Interviewer: The target is the TLDc domain of chimpanzee interferon-induced protein 44, and the site spans strands, loops and helical residues.

Target sequence: MAVTTRLTWLHEKILQNHFGGKRLSLLYKGSVHGFHNGVLLDRCCNQGPTLTVIYSEDHIIGAYAEEGYQERKYASIILFALQETKISEWKLGLYTPETLFCCDVAKYNSPTNFQIDGRNRKVIMDLKTMENLGLAQNCTISIQDYEVFRCE

Starting 74-residue minibinder: QDLYTKEEYDKMSKSEKLYVDMMNQNKKVNDELSELQNKYPGSDSKYVKKKRDKLEKELRKIADKYFDEKEKLQ

Designer: Every structure and effect here is predicted, and none is measured. Mutated residues are always the binder's; the residues they touch are the target's. Each variant is compared with its parent, the best design so far.

Interviewer: Loop residue Leu3 touches target Pro111, while Lys27 in helix 2 forms a salt bridge with Asp126. Explain what Leu3→Lys with Lys27→Arg does.

Designer: It leaves predicted binding about unchanged, so the parent stays. Lys3 still touches Pro111, and Arg27 trades the bridge for contact with Asn113, suggesting that the bridge is replaceable.

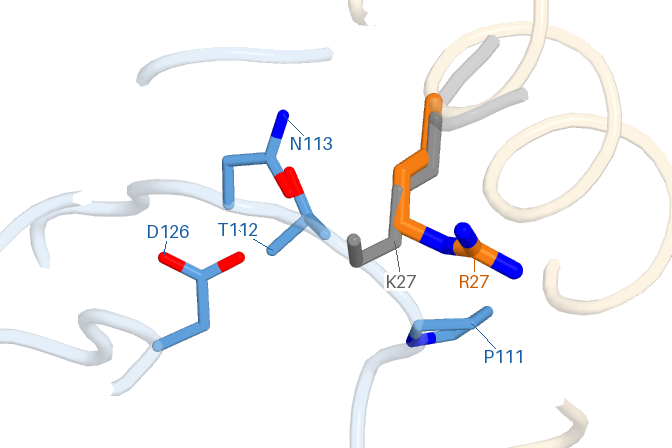
Lys27→Arg, old side chain gray and new orange, with target Pro111, Thr112, Asn113 and Asp126 in blue. Each close-up shows one of several predicted models, with close polar atoms joined by dashes; only those that persist from model to model count as bonds in the text.

Interviewer: In helix 2, Tyr19 hydrogen-bonds to target Gln115, and Ser34 to Trp90 and the Lys91 backbone. With Tyr19→Leu and Ser34→Val, does the binder hold on differently?

Designer: Yes, its predicted hold is far weaker. Both replacements still touch the target, but losing the hydroxyls removes those bonds, a likely cause.

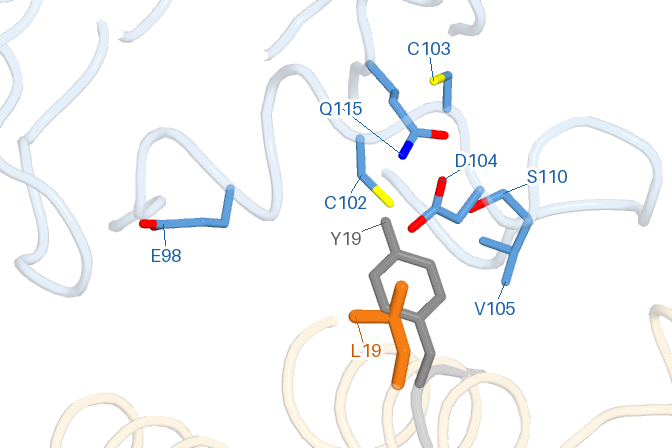
Tyr19→Leu with target Cys103, Val105 and Gln115.

Interviewer: Leu3 touches target Pro111, and Phe67 in helix 3 rests against Arg72 and Glu98. Would Leu3→Tyr with Phe67→Tyr bind less well?

Designer: No, it is predicted to bind better and becomes the parent. Tyr3 covers Asn109 through Pro111 and hydrogen-bonds to the Thr112 backbone, while binder Tyr67 and Tyr66 bond to Glu98. Either mutation could be responsible.

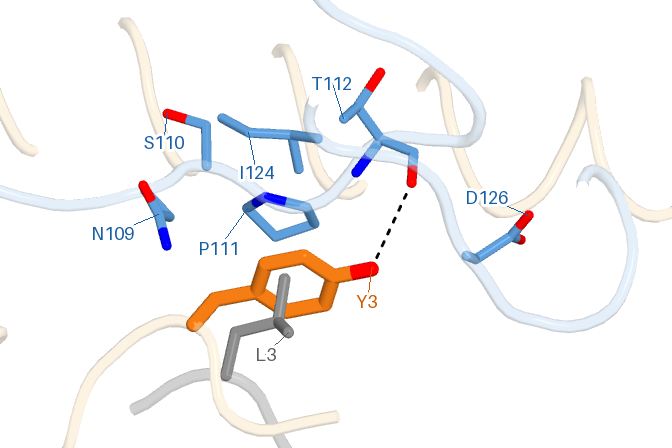
Leu3→Tyr with target Asn109, Ser110, Pro111 and Thr112.

Interviewer: Tyr19 bonds to target Gln115 and the Glu98 backbone; Lys27 pairs with Asp126. Does Tyr19→Phe with Lys27→Val favor binding or disfavor it?

Designer: The prediction disfavors it. Phe19 lies against Val105 and Ala106, and Val27 against Pro111 and Thr112, apparently too little to replace the polar links.

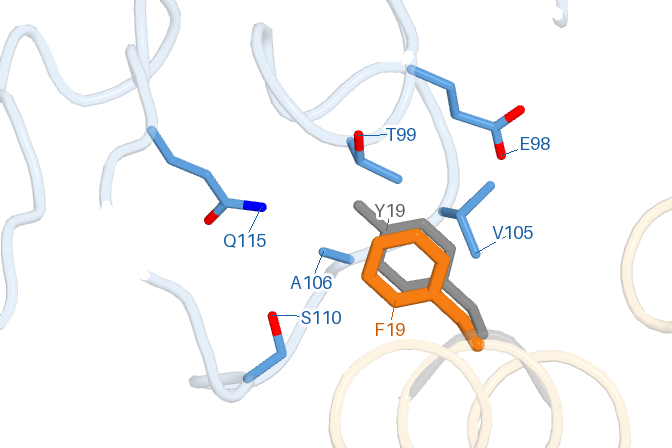
Tyr19→Phe with target Glu98, Val105, Ala106 and Gln115.

Interviewer: Glu8 in helix 1 touches target Tyr108, and Ser34 now bonds to Asn132. Does Glu8→Ile with Ser34→Met improve binding?

Designer: No, computed binding is far worse. Ile8 keeps Tyr108, while Met34 meets Trp90, Leu92, Asn113 and Lys128 without a hydrogen bond. That spot may prefer something small and polar.

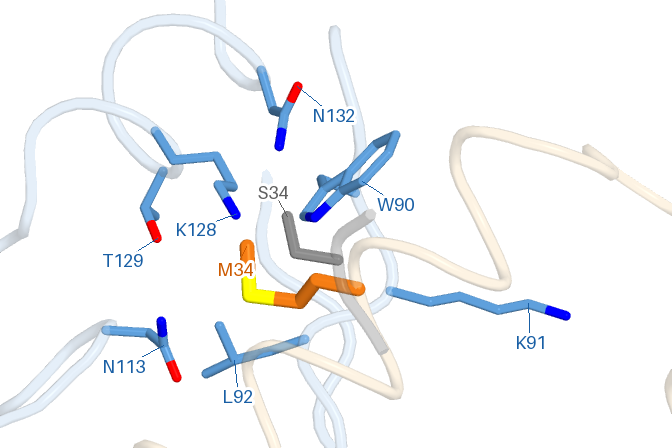
Ser34→Met with target Trp90, Leu92, Lys128 and Asn132.

Interviewer: Loop residue Tyr4 touches target Pro111; Tyr66 in helix 3 bonds to Glu98. After Tyr4→Leu and Tyr66→Trp, does binding go down?

Designer: Yes, predicted binding falls sharply. Leu4 shifts to Tyr108, Trp66 touches Glu98 without bonding, and binder Tyr3 loses Asn109 and Ser110. Either patch could account for it.

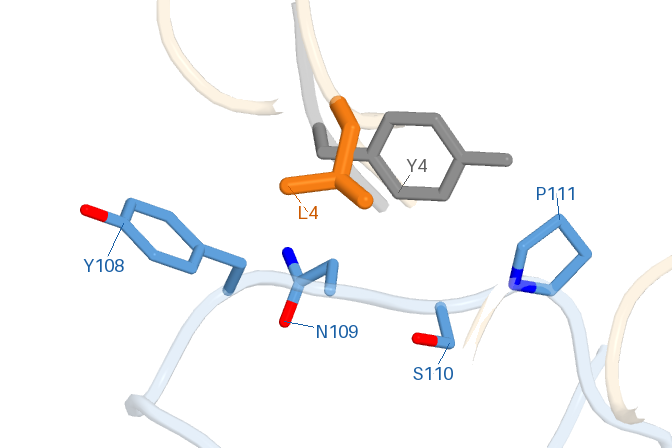
Tyr4→Leu with target Tyr108 and Pro111.

Interviewer: Tyr4 touches target Pro111, and Gln37 in helix 2 touches Trp90 and Lys91. What does Tyr4→Phe with Gln37→Trp do?

Designer: It enhances predicted binding, and both mutations carry forward. Phe4 spans Tyr108 and Pro111, while Trp37 lies across Ser76, Lys91, Gly93 and Leu94. Broader aromatic packing plausibly helps.

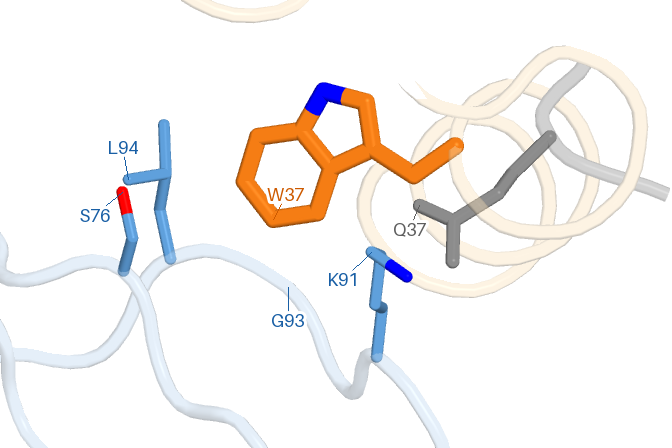
Gln37→Trp with target Ser76, Lys91, Gly93 and Leu94, the old binder overlaid on the new pose.

Interviewer: Tyr19 bonds to target Glu98 and Gln115; Glu32 in helix 2 has no lasting partner. Do Tyr19→Phe and Glu32→Gln change the binder's hold?

Designer: Yes, the modelled hold weakens. Phe19 keeps Cys103 and Val105 but loses both bonds, a possible cause. Gln32 also lacks a partner, yet the altered charge could matter.

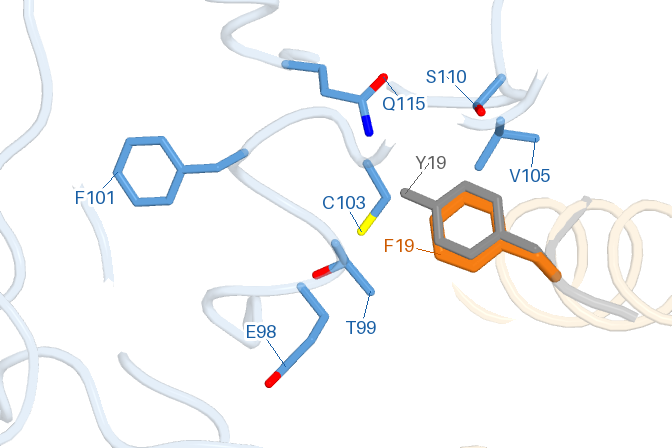
Tyr19→Phe with target Glu98, Cys103, Val105 and Gln115.

Interviewer: Tyr19 also packs against target Cys103 and Val105, and Asn30 in helix 2 bonds to the Leu94 backbone. Would Tyr19→Lys with Asn30→Met bind less well?

Designer: Yes, far less well in the prediction. The binder cannot be placed reliably, so its contacts offer no explanation.

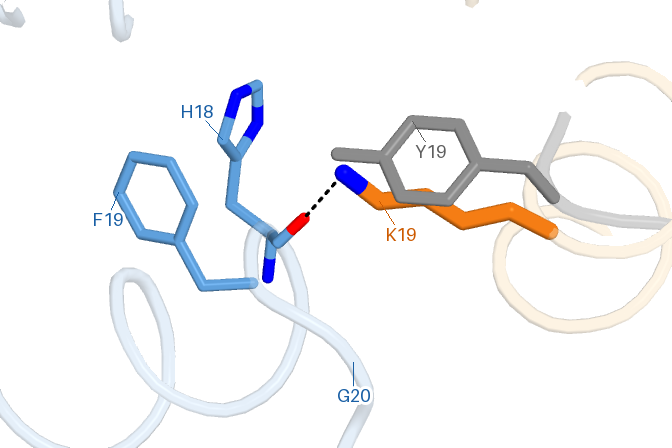
Tyr19→Lys with target His18, Phe19 and Gly20, the old binder overlaid on the new pose.

Interviewer: Met23, a turn from Tyr19 and its bond to target Gln115, touches Thr99 and Ser110. Does Tyr19→Ile with Met23→Gln favor binding or disfavor it?

Designer: It strongly disfavors predicted binding. Ile19 touches only Asp104, and Gln23 takes over the Gln115 bond. Supplying that bond from elsewhere seems insufficient.

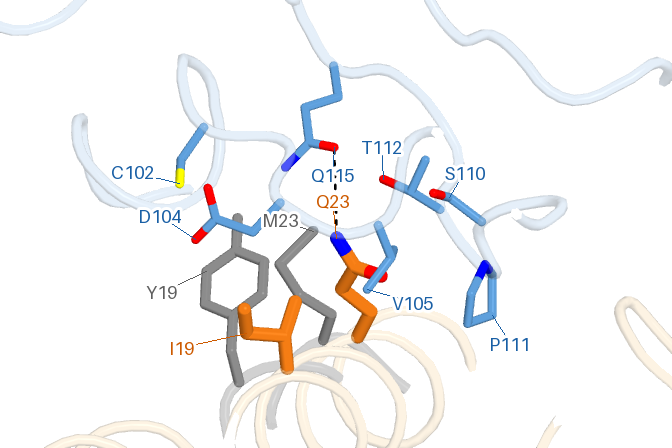
Met23→Gln and Tyr19→Ile with target Asp104, Pro111 and Gln115.

Interviewer: Lys27 pairs with target Asp126; Asn38 in helix 2 bonds to the Lys91 backbone. Does Lys27→Asn with Asn38→Asp improve binding?

Designer: No, computed binding is much worse. The binder becomes more negative, but without a trustworthy placement the cause stays open.

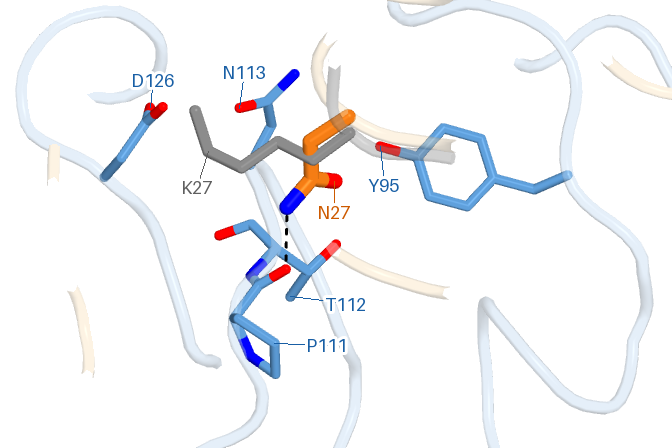
Lys27→Asn with target Pro111, Asn113 and Asp126.

Interviewer: Trp37 covers the target strand around Gly93, and Tyr67 bonds to Glu98. After Trp37→Lys and Tyr67→Phe, does binding go down?

Designer: Yes, it is predicted to drop. Lys37 hydrogen-bonds to Ser76 and the Leu92 and Gly93 backbone, while Phe67 loses its bond. The new bonds apparently cannot offset the lost ring and hydroxyl.

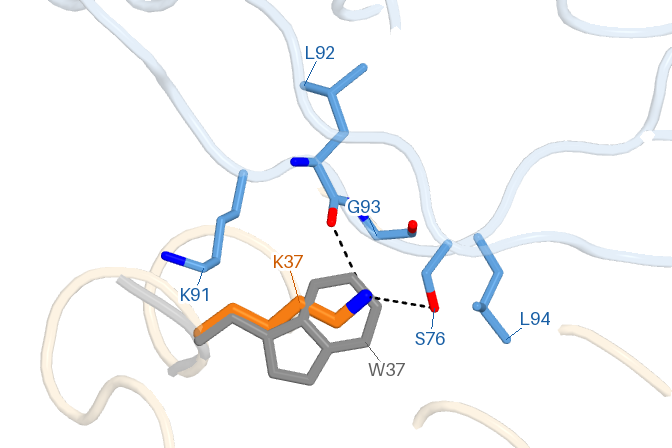
Trp37→Lys with target Ser76, Lys91, Leu92 and Gly93.

Interviewer: Tyr19 bonds to target Glu98 and Gln115; Glu71 in helix 3 pairs with Arg72. Explain what Tyr19→Phe with Glu71→Asp does.

Designer: Predicted binding stays about level, so the parent remains. Phe19 touches Glu98 and Cys102, and Asp71 keeps the salt bridge. Either the hydroxyl is sometimes dispensable or Asp71 compensates.

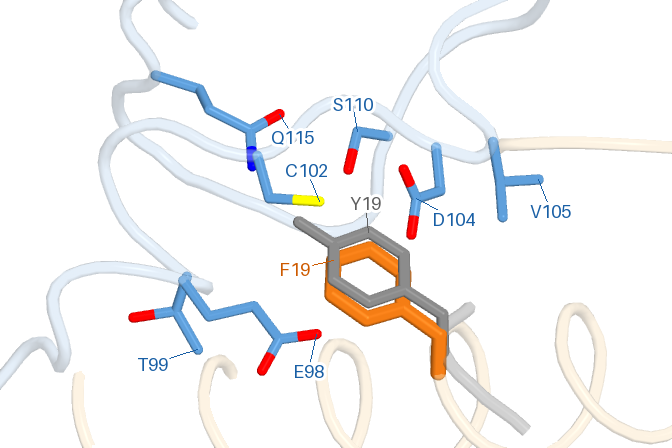
Tyr19→Phe with target Glu98, Cys102 and Gln115.

Interviewer: Tyr3 covers target Asn109 through Pro111, and Lys27 pairs with Asp126. With Tyr3→His and Lys27→His, does the binder hold on differently?

Designer: Yes, its predicted hold loosens. His3 reaches only Pro111, and His27 swaps the bridge for a bond to Asn113. Reduced coverage of this target loop may be the cost.

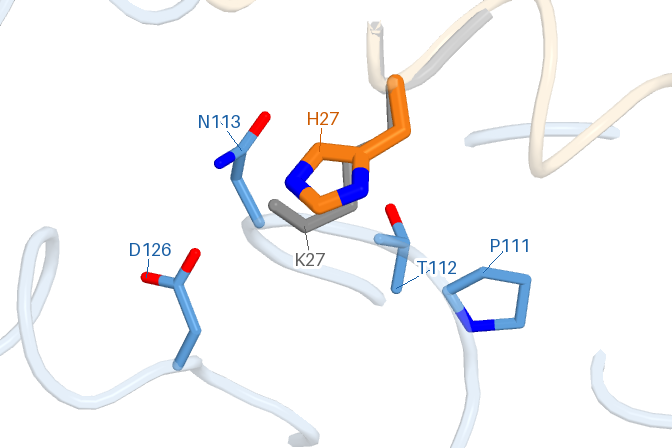
Lys27→His with target Pro111, Asn113 and Asp126.

Interviewer: Asn26 in helix 2 bonds to target Tyr74, and Glu71 pairs with Arg72. Would Asn26→Gln with Glu71→Asp bind less well?

Designer: No, it is expected to bind slightly better and becomes the parent. Both links persist, and the longer Gln26 also bonds to Thr99. That may help, though its effect is not isolated.

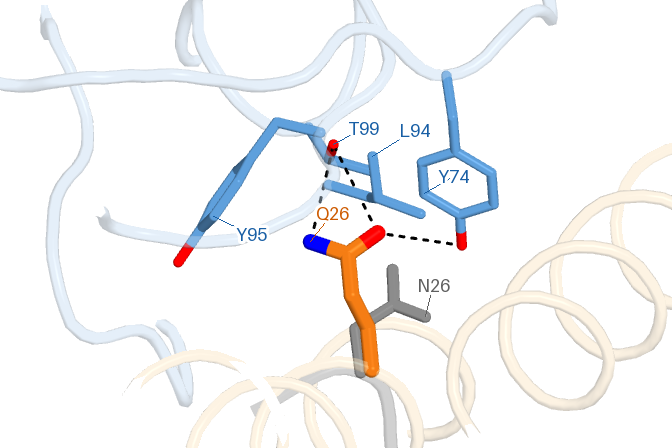
Asn26→Gln with target Tyr74 and Thr99.

Interviewer: Lys27 now just lies along target Pro111 through Asn113, and Tyr67 bonds to Glu98. Does Lys27→Thr with Tyr67→Asp favor binding or disfavor it?

Designer: The prediction heavily disfavors it. Thr27 bonds to the Pro111 backbone, while Asp67 keeps Arg72 but loses Glu98, which may repel its negative charge.

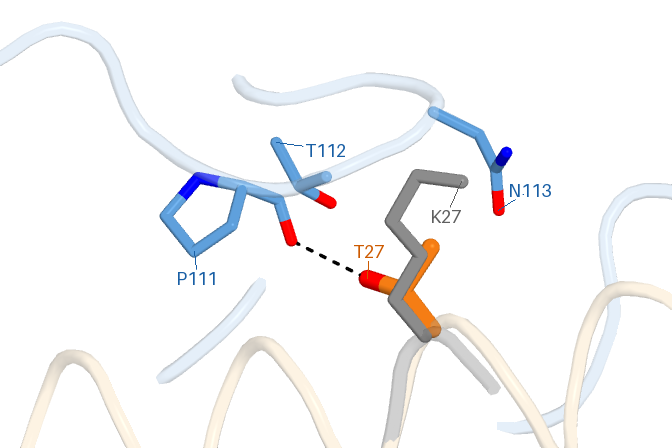
Lys27→Thr with target Pro111, Thr112 and Asn113.

Interviewer: Lys27 lies along that same loop, and Ala63 in helix 3 touches target Tyr74. Does Lys27→Ile with Ala63→Leu improve binding?

Designer: No, predicted binding worsens. Ile27 keeps the loop contacts and Leu63 adds Thr96, but binder Gln26 loses its Tyr74 bond, perhaps through crowding.

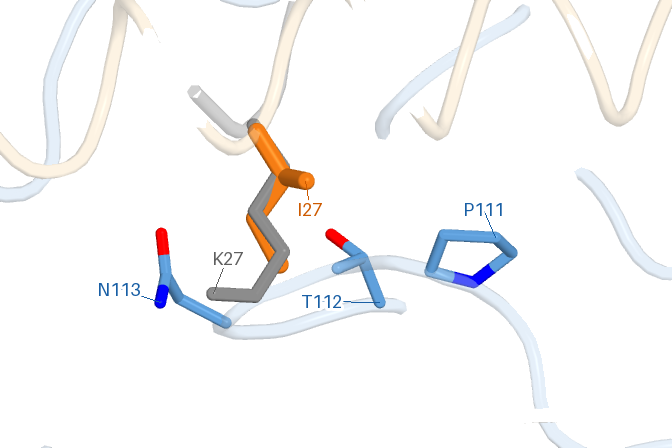
Lys27→Ile with target Pro111, Thr112 and Asn113.

Interviewer: Which design is best overall?

Designer: The one carrying Leu3→Tyr, Tyr4→Phe, Asn26→Gln, Gln37→Trp, Phe67→Tyr and Glu71→Asp. It is predicted to bind far better than the start, with a confidently modelled interface.

Its sequence: QDYFTKEEYDKMSKSEKLYVDMMNQQKKVNDELSELWNKYPGSDSKYVKKKRDKLEKELRKIADKYYDEKDKLQ

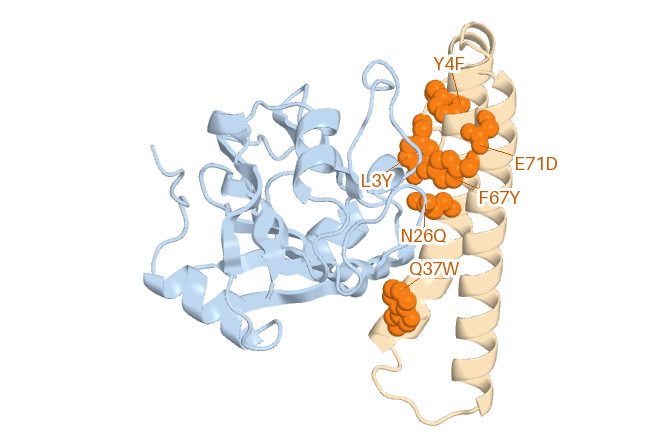
The final complex, target pale blue and binder pale orange, with changed side chains as orange spheres.

Interviewer: What does this target want from a binder?

Designer: The predictions favor aromatic residues at binder positions 3 and 4 against the target's Tyr108 to Pro111 loop, and tryptophan at 37 across the Lys91 to Leu94 strand. Along binder helix 2, they favor hydrogen bonders: Tyr19, Gln26, a small Ser34 and, less certainly, Asn30 and Asn38. Position 27 seems to suit long, positive lysine or arginine. In helix 3, they favor tyrosines at 66 and 67 facing target Glu98, and an acid at 71 facing Arg72.

They argue against nonaromatic residues at 19, shorter ones at 27, hydrophobic ones at 34 and an acid at 67. Because the mutations come in pairs, each preference remains an inference.